The target is the phosphatase-like domain of a bacterial beta-lactamase hydrolase-like protein. Its binding site is a mostly helical surface, which a 72-residue minibinder meets with two helices.

Target sequence: MLNEQQINDQITIGGKPDANEIQNLKQRGFRTIVNLLTPDEPGYAGEEREVEDAGLTYASVPVSPDLLDDIAVARFTGAITSSDGPVAVHCKGGGRAGIMTLLHLAVNSGWTLQHALDEGEKMGVKIGPDSPYRAFFEDYMRRHSAGER

Starting binder: QMSRKEKLQEEILELLFRWPKEFKGDPEDQKAYKKLWGKFGRYVREMSEEELEELKREVLELYERSRRRQAQ

Every structure and every effect on binding here is a computational prediction, not an experimental measurement. Mutations are always in the binder, and each design is compared with its parent, the best design so far.

## Design 1: K5R

K5, in the binder's first helix, has no steady contact with the target. What does K5R do?

The design ranks better and becomes the parent. R5 has no steady partner either, and binder F40 loses its packing against target A74, so the contacts do not explain the gain.

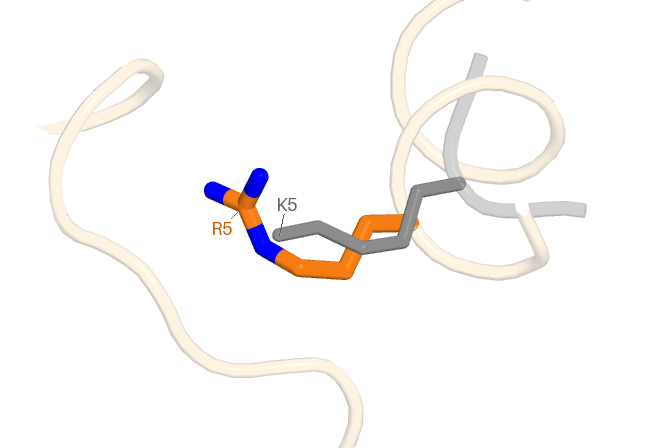
K5R has no target residue near enough to draw; close-ups show old side chains in gray, new ones in orange and target residues in blue. The close-ups each come from a single predicted structure, whose polar contacts are dashed; the text counts only contacts that most of the models share.

## Design 2: L13F and R45E

First-helix L13 rests against target A74. Second-helix R45 forms a salt bridge with target D69 and touches target I71 and the like-charged R75. What do L13F and R45E do together?

They come out far behind in the prediction. F13 reaches target Y140 and H144 as well as A74, E45 switches the salt bridge to target R75, and binder G41 loses its backbone hydrogen bond to that arginine. The larger ring may shift the helices, but neither mutation is tested alone.

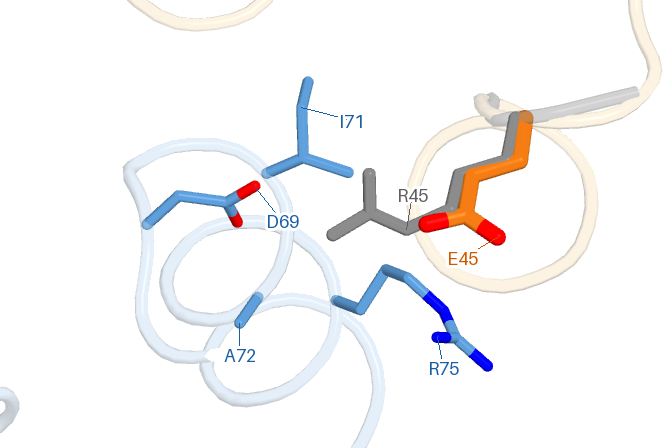
R45E with target D69, I71, A72 and R75.

## Design 3: L13I and D26S

L13I reshapes the side chain against target A74, while D26S changes a loop residue with no steady contact. How does the pair fare?

It is expected to enhance affinity, and both mutations carry forward. I13 still meets target A74, and S26 gains no partner. Isoleucine's branching may fit better, although the contacts do not show which mutation helps.

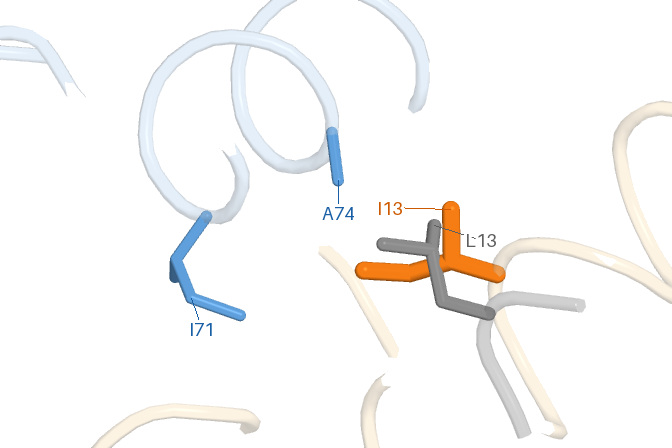
L13I beside target I71 and A74.

## Design 4: F40L and R45E

Second-helix F40 only grazes target A74, while R45 pairs with target D69. What follows from F40L with R45E?

The ranking hardly moves, so the parent stays. L40 remains marginal, and E45 lies against target I71 and R75 without a salt bridge. Unless the effects cancel, neither the ring nor the bridge seems essential.

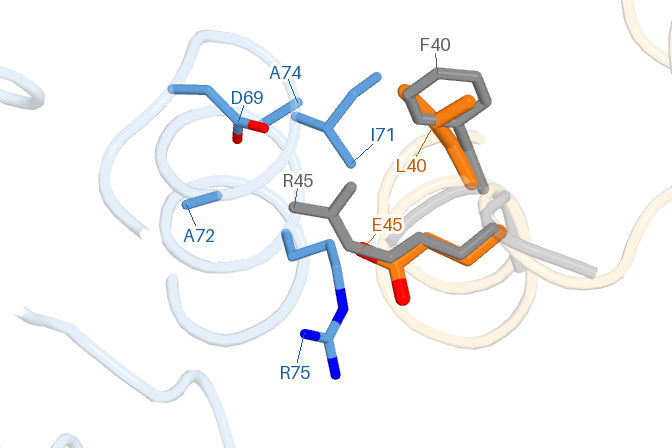
F40L and R45E with target D69, I71, A72, A74 and R75.

## Design 5: K21R

K21, in the first helix, forms a hydrogen bond to the backbone of target V107. Does K21R change the prediction?

Not appreciably, and it is not kept. R21 preserves the bond and also touches target A146. Both side chains are positive hydrogen-bond donors, which may make them interchangeable here.

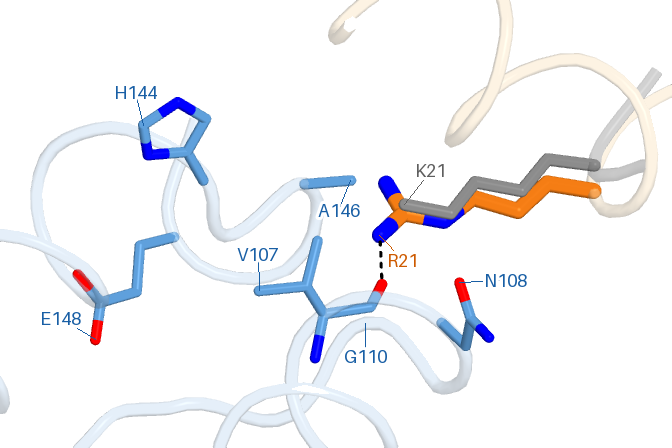
K21R near target V107, N108, H144 and A146.

## Design 6: I13W and K34R

I13 sits against target A74, and second-helix K34 against target T81. What happens with I13W and K34R?

This design ranks far worse. W13 leaves target A74 for H144, and R34 only brushes target T81 and S82. Binder K21 gains a hydrogen bond to the backbone of target N108, but G41 loses its bond to target R75. Both designs with an aromatic at 13 lose that bond, suggesting that bulk there disturbs the second helix.

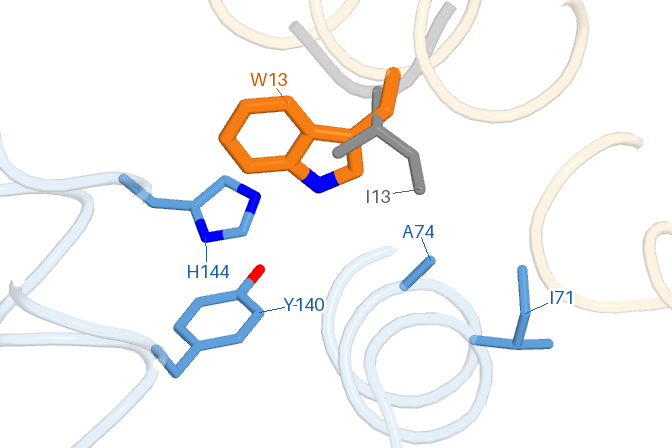
I13W among target I71, A74, Y140 and H144.

## Design 7: K34R and R45E

K34 touches target T81, and R45 contacts target D69, I71 and R75. Where does combining K34R with R45E lead?

It finishes about level with the parent, which stays. R34 keeps target T81, while E45 retains only target R75. This points to the aromatics at 13 as the likelier cause of the large setbacks in designs 2 and 6.

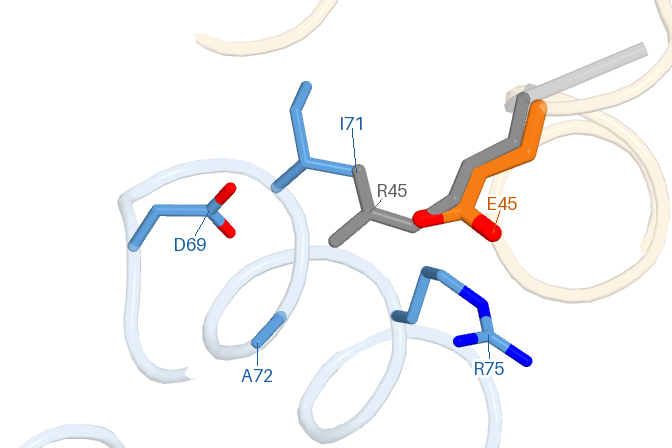
R45E alongside target D69, I71, A72 and R75.

## Design 8: E10M and G41A

First-helix E10 has no steady contact, and second-helix G41 bonds through its backbone to target R75. What is the effect of E10M with G41A?

The pair comes out ahead in the prediction and joins the parent. A41 keeps the hydrogen bond and nestles against target R75 and G78, M10 meets target D70, and binder I13 now reaches target I71. Alanine favors helices, and its methyl plausibly fills space beside the target's glycine, though either mutation could be responsible.

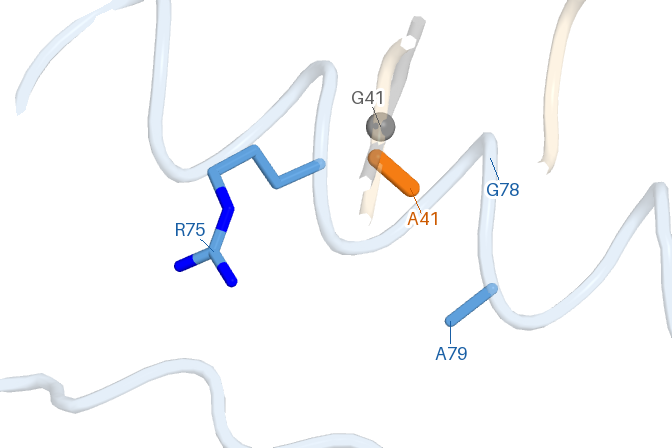
G41A facing target R75, G78 and A79.

## Design 9: M10A

M10 lies against target D70. What does shortening it with M10A do?

Predicted affinity is essentially unchanged, and M10 stays. A10 has no steady contact, and binder I13 loses target I71. Those contacts appear dispensable, making G41A the likelier source of the previous gain, though removing E10's charge near target D70 could also contribute.

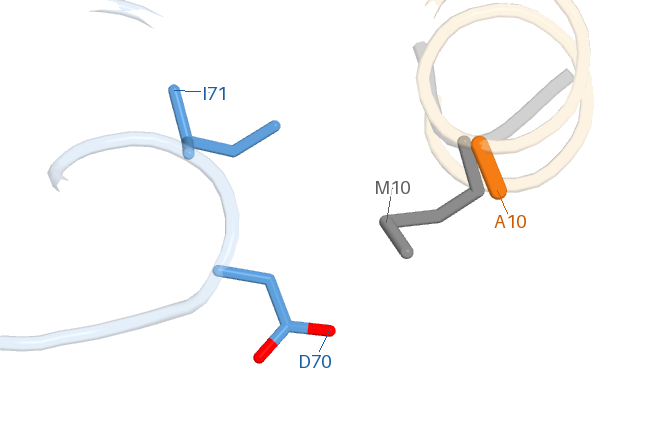
M10A with target D70 and I71.

## Design 10: F17W and R45L

First-helix F17 leans on target T77 and V107, while R45 pairs with target D69 near the positive R75. How do F17W and R45L compare with the parent?

They rank about the same and are not adopted. W17 keeps both partners and adds target N108, while L45 contacts only target R75. There appears to be room for a larger ring at 17. At 45, relief from charge repulsion may offset the lost salt bridge.

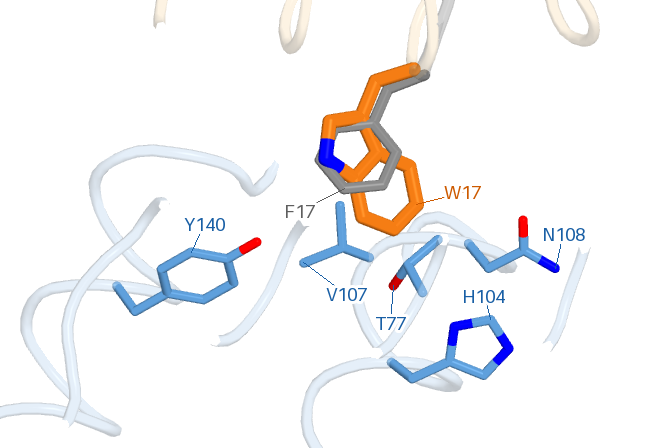
F17W among target T77, H104, V107, N108 and Y140.

## Design 11: F17D

F17D puts a carboxylate in place of the ring that meets target T77 and V107. Does it help, hurt or do neither?

It is expected to hurt. D17 makes only glancing contact with target V107, and binder I13 loses target I71. A short, charged side chain probably cannot cover the nonpolar surface that either aromatic does.

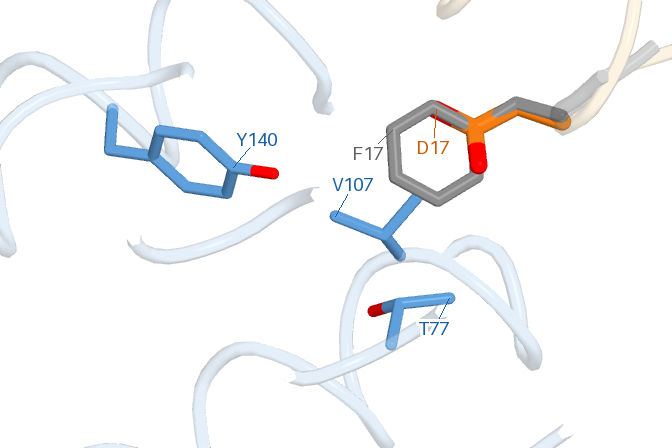
F17D near target T77, V107 and Y140.

## Design 12: F17M and Y33E

F17 spans target T77 and V107, and second-helix Y33 skims target T81. What about F17M with Y33E?

The design ranks worse. M17 holds only target V107, and E33 has no steady partner. Binder K34 loses target T81 and binder W37 loses target A74, although F40 gains target R75. Methionine may cover too little surface, or losing the tyrosine may unsettle the second helix.

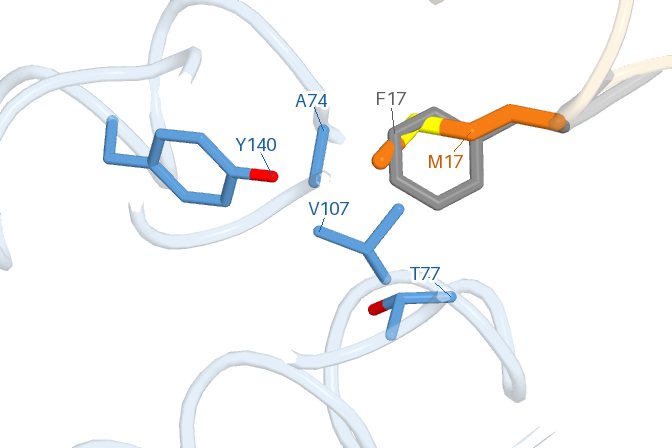
F17M with target A74, T77, V107 and Y140.

## Design 13: K21V

In the current parent, K21 scarcely reaches target V107. Does K21V make a difference?

The prediction is nearly unchanged, so K21 remains. V21 has no steady contact. With lysine, arginine and valine all tolerated, this position seems peripheral.

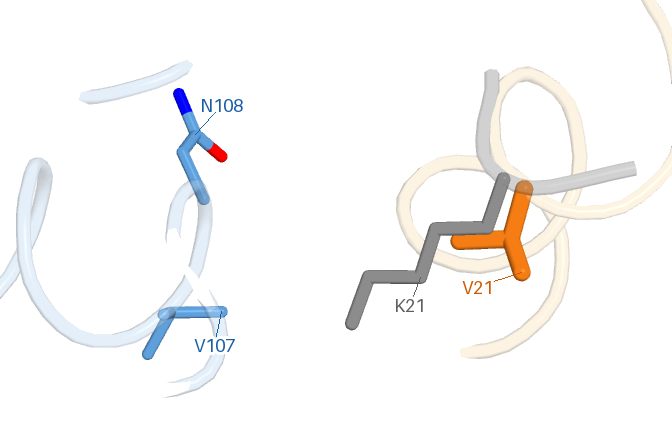
K21V beside target V107 and N108.

## Design 14: Y33A and A41N

Y33 lightly touches target T81, and A41 sits against target R75 and G78. How do Y33A and A41N fare?

They come out far behind in the prediction. The binder cannot be placed reliably, so its new contacts are unknown. Asparagine may be too large and polar for alanine's space, but removing the tyrosine could also contribute.

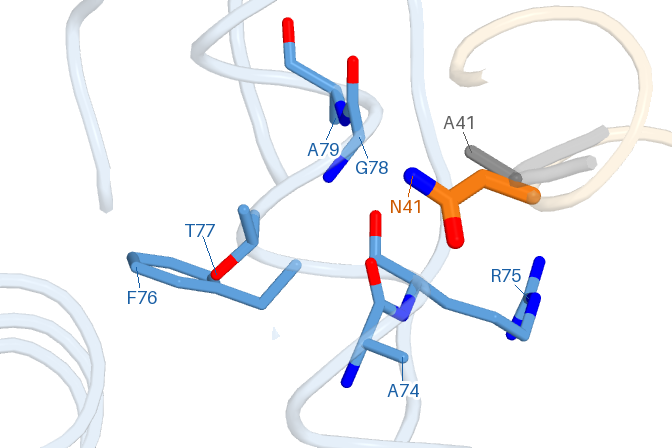
A41N, laid onto the parent's pose, with target A74 through A79.

## Design 15: K34R and A41L

K34 meets target T81, and A41 meets target R75 and G78. What results from K34R with A41L?

The pair is expected to reduce affinity. Yet both positions keep their contacts, and L41 adds target A79. Binder M10, K21 and F40 also gain contacts with target I71, V107 and R75, respectively. Since K34R is tolerated in design 7, crowding by leucine is the likelier cause: more contact need not mean a better fit.

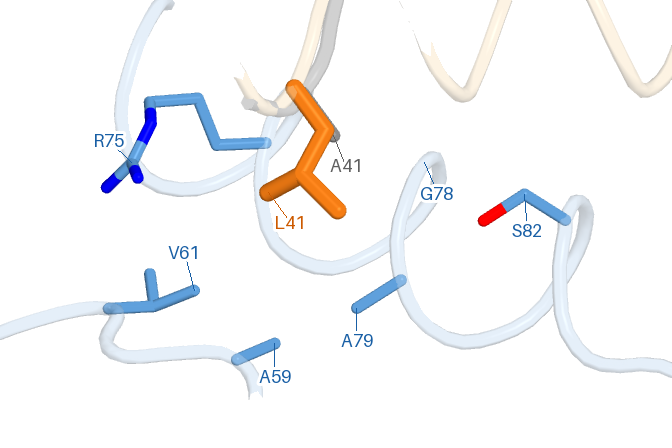
A41L among target R75, G78, A79 and S82.

## Design 16: G38E

Second-helix G38 lies just within reach of target G78 and S82. What does G38E do?

It ranks about even with the parent and is not kept. E38 settles against target S82 and binder M10 gains target I71, while K34 loses target T81. These changes may balance out.

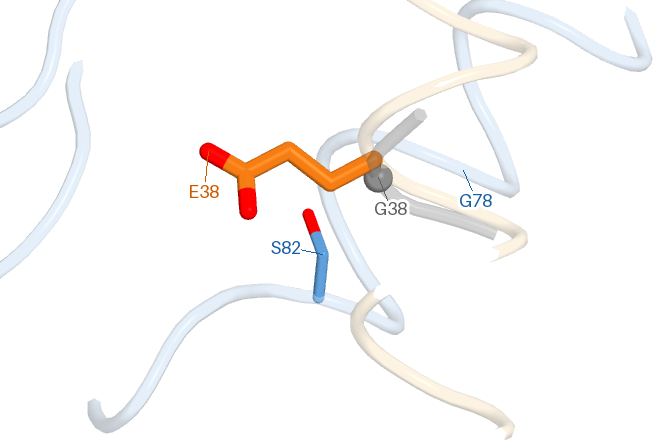
G38E with target G78 and S82.

## What the target favors

The best overall is design 8, carrying K5R, E10M, L13I, D26S and G41A. It ranks far better than the start, and its interface is confidently predicted.

Final binder: QMSRREKLQMEIIELLFRWPKEFKGSPEDQKAYKKLWGKFARYVREMSEEELEELKREVLELYERSRRRQAQ

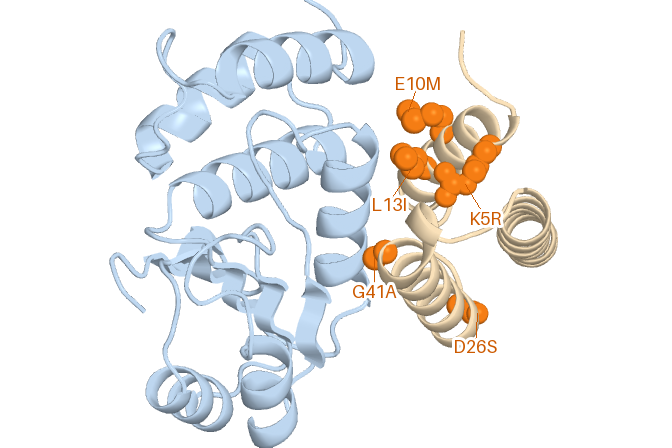
The final complex, with the target pale blue, the binder pale orange and side chains changed from the start as orange spheres.

The predictions favor close, largely nonpolar packing along the target helix from D70 to S82. On the binder's second helix, W37 covers target A74, T77, G78 and T81, supported by binder K34, F40 and V44, while first-helix Q9 meets target I71. The roles of Q9, W37 and V44 rest on modelled contacts alone, since none is mutated.

The favored binder has a medium aliphatic side chain such as isoleucine at 13, an aromatic at 17 against target T77 and V107, and a small alanine at 41, with its backbone hydrogen bond to target R75 intact. Binder positions 10, 21, 34, 38, 40 and 45 appear more forgiving. The predictions argue against aspartate at 17 and, on the less direct evidence of paired mutations, against aromatics at 13 and larger side chains such as asparagine or leucine at 41.